A shallow-looking patch of chemistry can make competing demands, and this site makes two: a binder must cover nonpolar side chains presented by helices while accommodating the charged and polar groups around them. The target is a dockerin type I domain-containing protein from Paenibacillus aceris.

Target sequence: MSPGKLRILGVHFGDKQARPNGPLFSIGLTAKASVQSGVGMASVSALTVANKEGTEQQLQGGSYAVQIGSGDKMQLNALIAEAQGVISTAVEGSHVGEYPAGSKAILQAAIDKALQAANDPTIGQDLINQAIAELSAKLQAFRNAVITSIVGDFTNDGKTSVGDLALMVKAYGKTQADTDWNDWKKFDLNNDHVIDIVDLSMLARLIMNDDL

Starting 76-residue minibinder: MLYFYLVERRSGRARLYRRRDGRLRLLGRFRTEQEARDALADRLLEYDDRKAAVAEAYDRRRGETTLRIRIYDDND

Computed backbone of the complex, before any changes:
């Protein structure tokens, strides 16, 4: 008898009919403790059935990939730790260097999903790689959401204030027809090619809302 | 209450006023709109620490436009 081969013989006696369809056998497999994680193959190579007259029929065998242990989680675990570190130091708010409200909840949901994959003791490498890609994308989206500028912050001090209104007042009345328009067009908040009371009113509203 | 009024004529001449606690004061007369707008900007910079403002524009009479800026105290 060859190592790693199992021969199963099933016999039906008497006049009772066998089940017409469905599983014939289940084989339980337990990996030895010394077996490394990876993909094993189990195959059925000789499947013969016979009727009550002894007429034989060859059935098609099959091969099955069997995941032994889990795939390599080292990169996934490192990425989870990185994302956990990033989220723990991030502050939600409206200032430069802060993150929009709800950003941490989105990243935390991605971390939790990645943890489900990391805690699955029989997860295959393909799903581990997918979890890495998904968490990596969510972490990058979180980093890209950091506030690097504030609408109406023409002084670049991380807030919108009356000082920014003062700068816009200098541009009041400028239009696209002015030859120096490129110097002033940043104050055109509604992109109508004129700096007028609409822009001043929009900026005044932003000043009011800066502490959100 | 603190207001600034920039009154501009079609000629380009302008006047800048401040109203504070009901008292109106002429801050300057200007030959050009740009000089007046620069002067208004300089006055507004003194209140950079304020958290609220409102800007309005209207015609007071034919040939004159007024830009009014109200600056709020922190506790308004």
């Amino acid at each position: 008898m060859s190592p790693g081969k199992l021969r199963i013989l099933g016999v039906h006696f008497g006049d009772k009919q066998a089940r017409p369809n469905g599983p014939l056998f289940s084989i339980g497999l337990t990996a030895k403790a010394s077996v490394q994680s990876g993909v094993g193959m189990a195959s059925v190579s000789a499947l013969t059935v016979a009727n009550k007259e002894g007429t034989e029929q060859q059935l098609q065998g099959g091969s099955y990939a069997v995941q032994i242990g889990s795939g390599d989680k080292m990169q996934l675990n490192a990425l989870i730790a990185e994302a956990q570190g990033v989220i723990s130091t991030a502050v939600e708010g409206s200032h430069v260097g802060e993150y929009p409200a709800g950003s941490k909840a989105i990243l935390q949901a991605a971390i939790d999903k990645a943890l489900q994959a990391a805690n699955d003791p029989t997860i295959g490498q393909d799903l581990i790689n997918q979890a890495i890609a998904e968490l990596s994308a969510k972490l990058q989206a979180f980093r890209n959401a950091v506030i690097t500028s504030i609408v109406g912050d023409f002084t670049n001090d991380g807030k919108t204030s009356v000082g920014d209104l003062a700068l816009m007042v200098k541009a009041y009345g400028k239009t696209q027809a002015d030859t120096d328009w490129n110097d002033w067009k940043k104050f055109d908040l509604n992109n109508d090619h004129v700096i007028d009371i609409v822009d001043l009113s929009m900026l005044a509203r932003l000043i009011m809302n800066d502490d959100l | 209450m603190l207001y600034f009024y920039l009154v501009e004529r079609r000629s380009g001449r302008a006047r800048l006023y401040r109203r504070r606690d009901g008292r109106l004061r002429l801050l300057g007369r200007f030959r050009t709109e740009q000089e007046a707008r620069d002067a208004l900007a300089d006055r507004l910079l003194e209140y950079d620490d304020r958290k609220a403002a409102v800007a309005e524009a209207y015609d007071r009479r034919r040939g004159e436009t007024t830009l009014r800026i109200r600056i709020y105290d922190d506790n308004d």

Every verdict on binding comes from a prediction, and the structures too are computed rather than measured.

Binder positions run from 1 to 76; residues numbered above 150 are the target's. Initially, binder helix 1 lies along A166, V169 and K170, loop residue D48 hydrogen-bonds to S161 and the G163 backbone, and strands 4 and 5 reach I197, L200 and M208. Each mutant is made from the template, the best design so far.

## Mutant 1

Q: What does R37F/L40M/D48N/V54R do to the starting design?

A: R37F/L40M/D48N/V54R is a far poorer predicted binder and is discarded. No reliable pose emerges, so only the old contacts offer clues. Phenylalanine lacks the side-chain donor that R37 can offer the Y172 backbone, and arginine at 54 brings bulk and charge near A204. Either could hurt, but neither is tested alone.

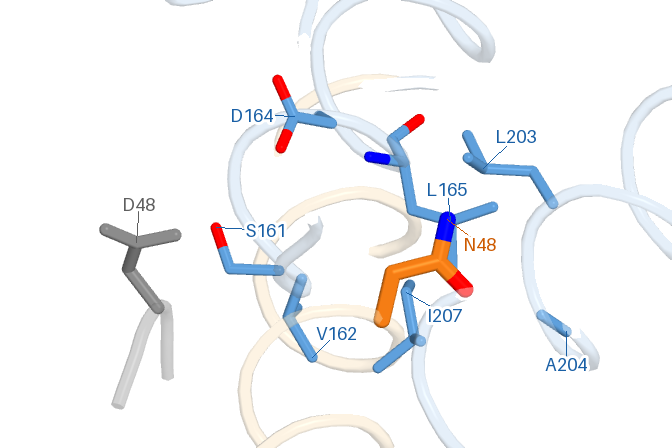
D48N, laid onto the template's pose near target S161, V162 and D164, with the old side chain gray, the new orange and target residues blue. These views use one predicted model apiece and draw its polar contacts as dashes; a bond that most other predictions lack is treated as absent in the text.

## Mutant 2

Q: How does E56H, in strand 4, fare?

A: E56H is favored by the calculation and becomes the template. Glutamate only grazes I197, whereas the histidine ring rests against it. Elsewhere, K51 gains a hydrogen bond to the I207 backbone and contact with M208, and V54 reaches L165, although L45 and D48 loosen against G163 and A55 leaves L200. The benefit may come from this wider resettling as much as from the ring.

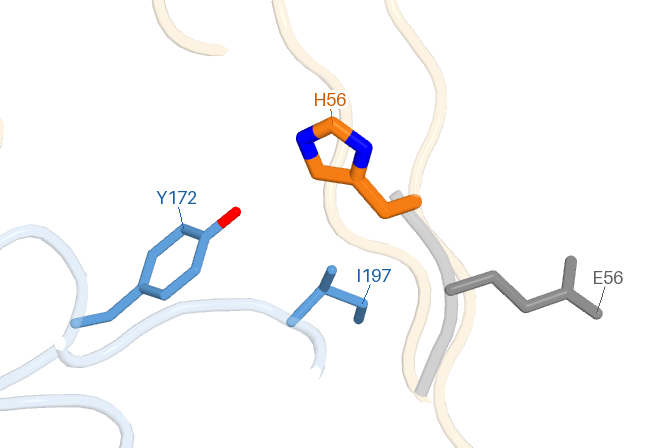
E56H with target Y172 and I197.

## Mutant 3

Q: What follows from A41K/Y47W/D48Q/V54I?

A: A41K/Y47W/D48Q/V54I is a poorer predicted binder, so the template stays. In helix 1, K41 puts positive charge beside K170. Q48 escapes the like charge of D157 but hydrogen-bonds only through its backbone. The larger I54 loses valine's contacts with I197 and S201, while W47, like tyrosine, merely brushes V162. Repulsion and a worse fit at 54 are both plausible costs.

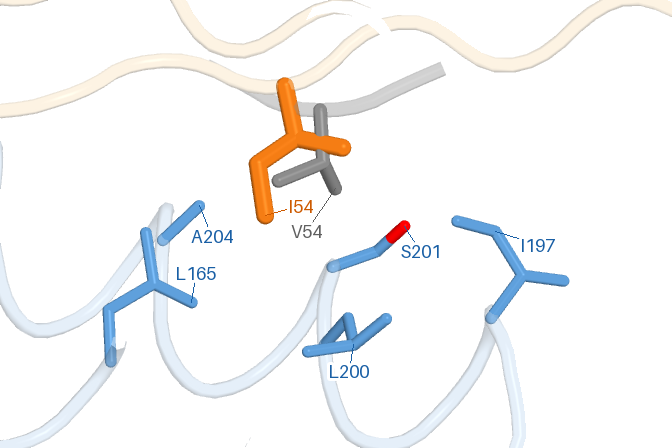
V54I among target L165, I197, L200, S201 and A204.

## Mutant 4

Q: What happens when two leucines turn aromatic in L45Y/L67F?

A: L45Y/L67F is strongly disfavored by the calculation and is dropped. Helix residue Y45 adds G163 and L167 to its contact with A166. In strand 5, however, F67 keeps Y172 but loses L200, and V54 parts from I197 and S201. The rings may prop the strands away from the target.

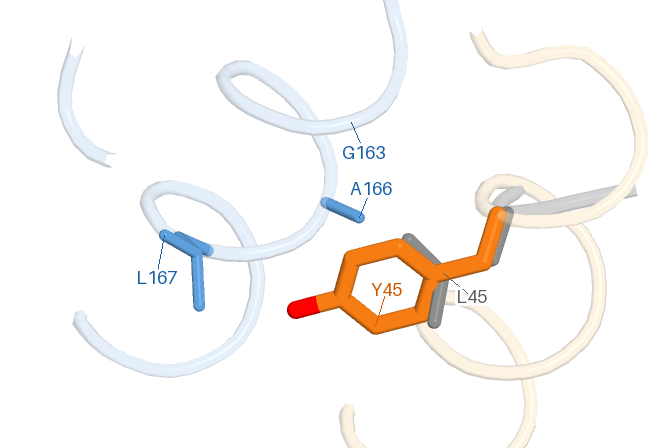
L45Y with target G163, A166 and L167.

## Mutant 5

Q: What is the effect of E8L, in strand 1?

A: E8L is about equally favored by the calculation, and the template is kept. Leucine settles against Y172, which glutamate hardly reaches. Meanwhile R37 gains contacts with K170 but approaches the positive K174, and K51 loses a salt bridge to D211. These gains and losses may cancel.

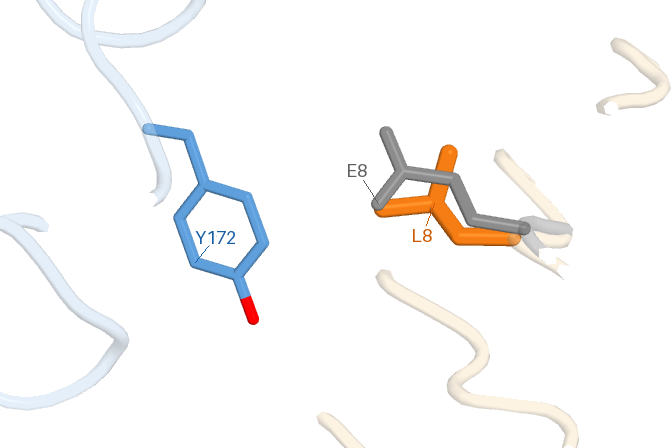
E8L beside target Y172.

## Mutant 6

Q: How does T32V/R37K compare with the template?

A: T32V/R37K is a better predicted binder, and both mutations carry forward. Loop position 32 has no lasting target contact with either side chain. Lysine at 37 does what arginine does, lying against V169 and Y172 and hydrogen-bonding to the Y172 backbone. The contacts do not explain the gain.

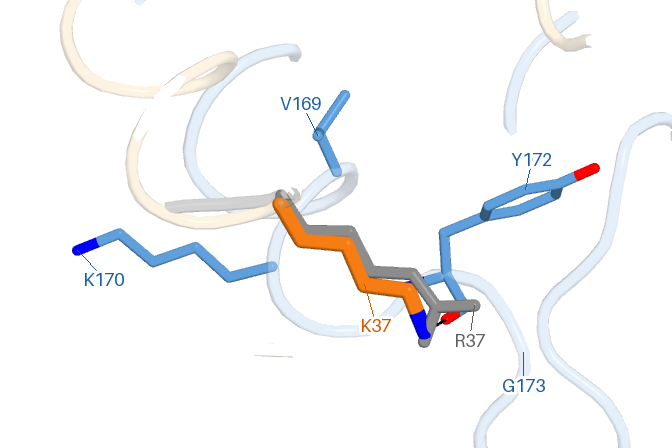
R37K with target V169, K170, Y172 and G173.

## Mutant 7

Q: What does the calculation make of Q34R/K37F/D48P/A52Y?

A: Q34R/K37F/D48P/A52Y is heavily disfavored by the calculation and is set aside. The binder cannot be placed with confidence. Phenylalanine and proline remove polar side chains from two hydrogen-bonding positions, and proline also constrains the loop. In strand 4, A52 sits just within reach of V162, L165, A204, I207 and M208, a space that may be too tight for tyrosine.

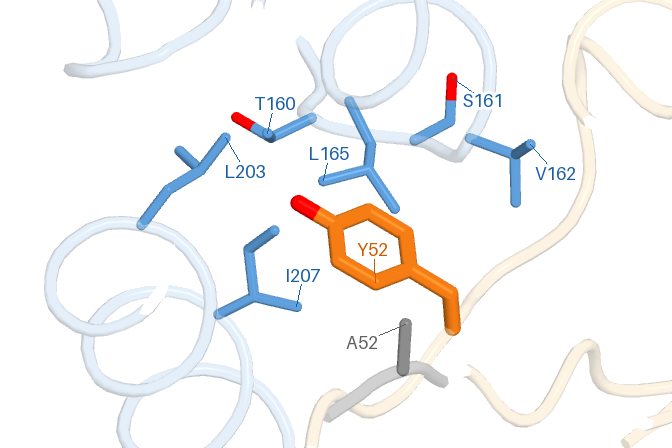
A52Y near target V162, L165, L203 and I207.

## Mutant 8

Q: Where does Q34R/K37F/D48R/T65F stand?

A: Q34R/K37F/D48R/T65F is a much poorer predicted binder, leaving the template in place. F37 still covers V169 and Y172 but loses the hydrogen bond to the Y172 backbone, although R34 picks one up. R48 bonds only through its backbone, and F65 remains marginal to Y172. Elsewhere D49 nears the like-charged D157, K51 leaves M208, and V54 loses I197 and L200. New helix contacts apparently cannot offset these changes.

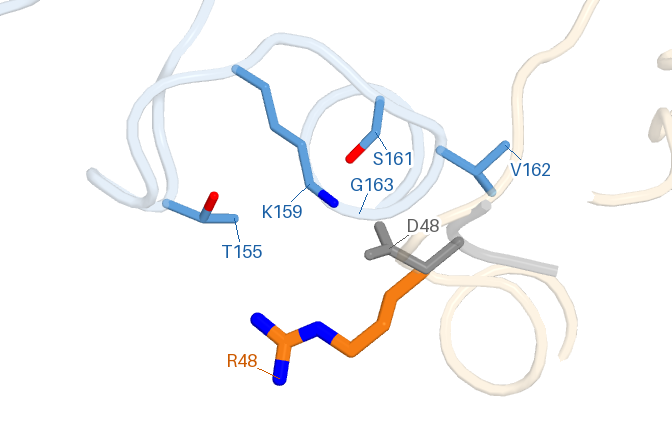
D48R with target K159, S161, V162 and G163.

## Mutant 9

Q: What results from R43Q/A55S/H56E/Y72F?

A: R43Q/A55S/H56E/Y72F is favored by the calculation and is the new template. The restored E56 now lies against I197 and hydrogen-bonds to Y172, more than it does in the starting design. Loop residue F72 keeps tyrosine's contact with M208, S55 only skims I197 as alanine does, and position 43 stays off the interface. The new bond may help, though no mutation is isolated. The value of glutamate at 56 seems to depend on its surroundings.

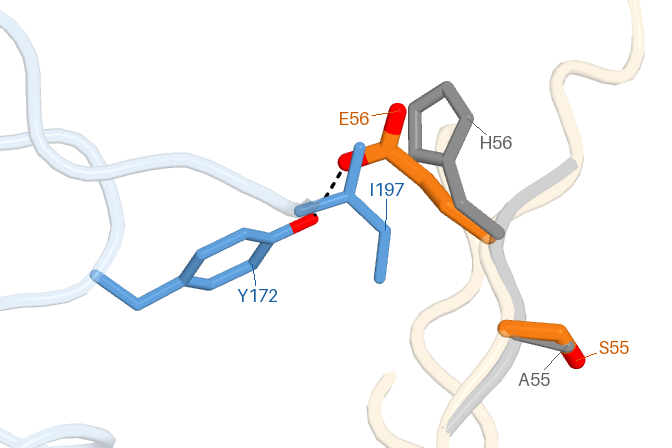
H56E and A55S with target Y172 and I197.

## Mutant 10

Q: What does E56P do in this setting?

A: E56P is a poorer predicted binder and is not kept. Proline retains contact with I197 but loses the hydrogen bond to Y172, and a new bond from K51 to the D210 backbone does not make up the difference. This suggests that the Y172 bond matters, although proline, lacking a backbone NH, may also disturb the strand.

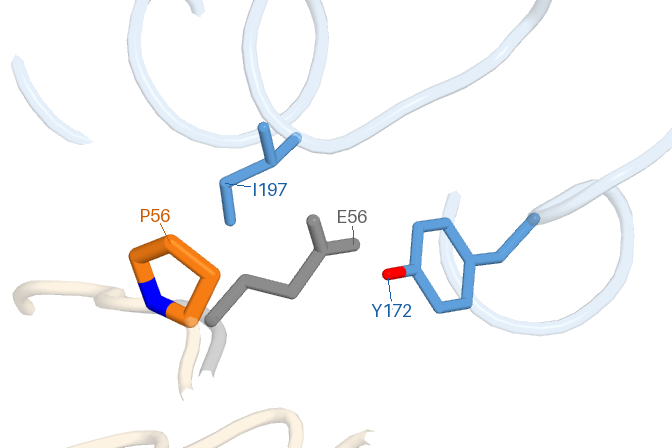
E56P with target Y172 and I197.

## Mutant 11

Q: How does A41F/L44Y/Y47W/K51R perform?

A: A41F/L44Y/Y47W/K51R is strongly disfavored by the calculation, and the template stands. The helix aromatics find new neighbors: F41 adds L167, Y44 trades V162 for G163, and W47 meets V162, L165 and A166. D49 also gains a salt bridge to K159. Yet L45 leaves A166, D48 loses its bond to S161, and R51 lacks lysine's bond to the I207 backbone. Added bulk probably displaces useful interactions.

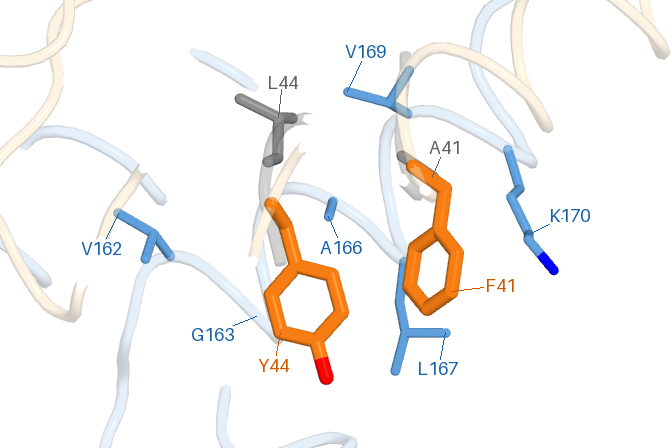
A41F and L44Y with target V162, G163, A166, L167 and K170.

## Mutant 12

Q: What comes of L40F/A41S/V54R/T65Y?

A: L40F/A41S/V54R/T65Y is a far poorer predicted binder and is rejected. No dependable bound arrangement is found. In the template, V54 nestles among L165, I197, L200, S201 and A204, a mostly nonpolar hollow ill suited to a long, charged side chain. Both mutants containing V54R lack a reliable pose, which casts suspicion on it, but both also alter L40.

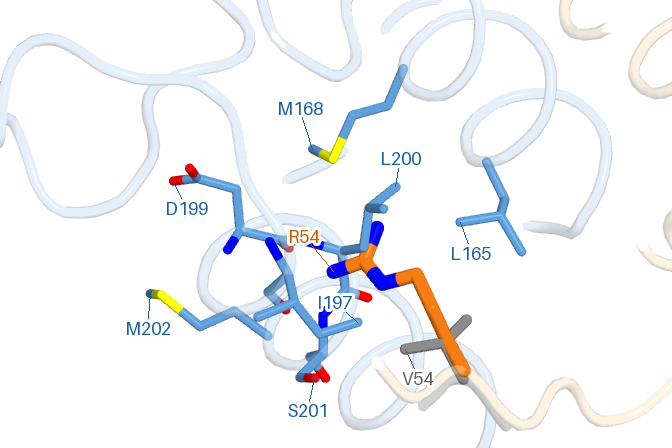
V54R, laid onto the template's pose near target L165, I197, L200 and S201.

## Mutant 13

Q: What is the outcome of L6I/F72V?

A: L6I/F72V is disfavored by the calculation and goes no further. In strand 1, I6 gives up leucine's faint contact with Y172. V72 still meets M208, while L45 slips off A166. Valine may cover methionine less well than a ring does, but the two mutations cannot be separated.

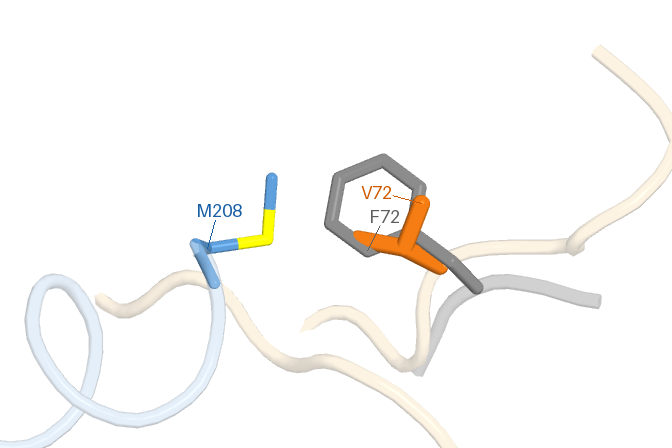
F72V beside target M208.

## Mutant 14

Q: How does L6I/L40M/Y47E/E56T compare?

A: L6I/L40M/Y47E/E56T is a poorer predicted binder, so the template is unchanged. M40 preserves the contact with V169, E47 stays peripheral to V162, and I6 again loses Y172. T56 touches I197 without bonding to Y172, and D48 loses its bond to the G163 backbone. These losses may outweigh gains that include a salt bridge from D49 to K159.

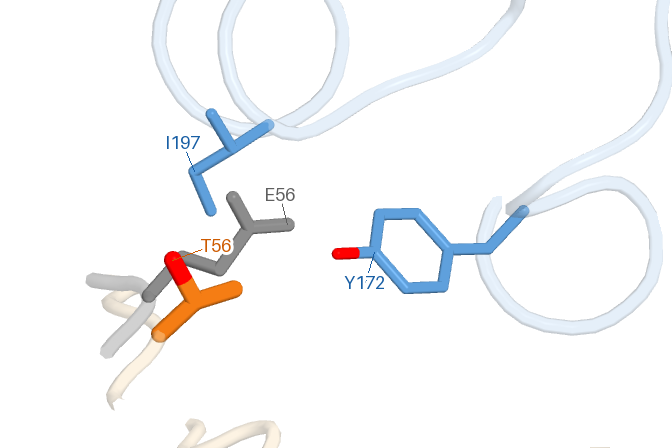
E56T with target Y172 and I197.

## Mutant 15

Q: What does A52Q do on its own?

A: A52Q is strongly disfavored by the calculation and is not adopted. Glutamine presses against V162, L165 and I207, which alanine only approaches. The likely cost is crowding a polar amide among nonpolar side chains with no hydrogen bond to the target. The mutant containing A52Y also fits a preference for something small here.

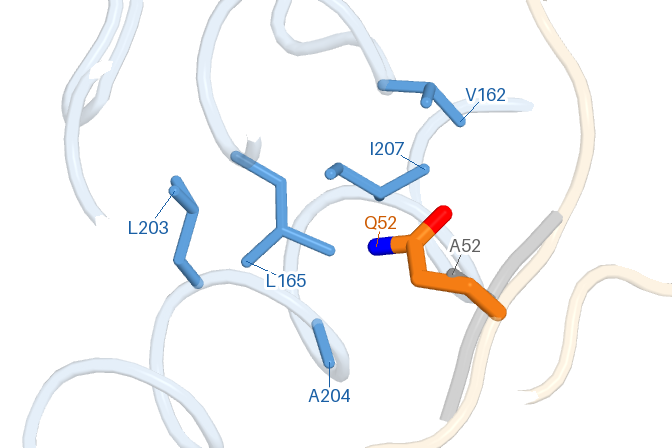
A52Q among target V162, L165, L203, A204 and I207.

## The design and its lessons

The best design overall is mutant 9, a far better predicted binder than the start, with a confidently modelled interface. Its net mutations are T32V/R37K/R43Q/A55S/Y72F.

Final sequence: MLYFYLVERRSGRARLYRRRDGRLRLLGRFRVEQEAKDALADQLLEYDDRKAAVSEAYDRRRGETTLRIRIFDDND

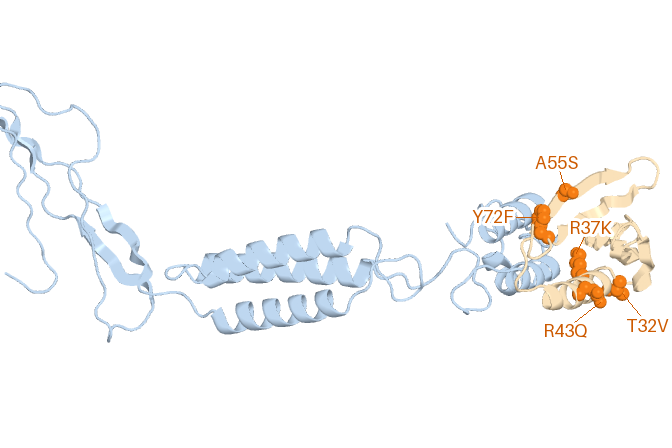
The whole final complex, with the target pale blue, the binder pale orange and side chains that differ from the start as orange spheres.

The predictions favor modest nonpolar side chains at the center of the interface. On the binder's helix, L40, A41, L44 and L45 cover target V162, A166 and V169. On its strands, V54 sits among L165, I197, L200 and A204, L67 meets Y172 and L200, I69 meets L165, and A52 stays small. F72 lays a ring against M208.

Around this center they favor hydrogen-bonding residues: Q34, K37 and K51 for the target backbone at K170, Y172 and I207 respectively, D48 for S161 and G163, and E56 for Y172.

The clearest things to avoid are glutamine at 52 and proline at 56, each tested alone. Combined mutations also argue, less directly, against arginine at 54, lysine at 41, phenylalanine at 37, replacing D48, and aromatic bulk at 41, 44, 45 or 67. In these predictions, extra contact is a poor trade when it unsettles the existing fit.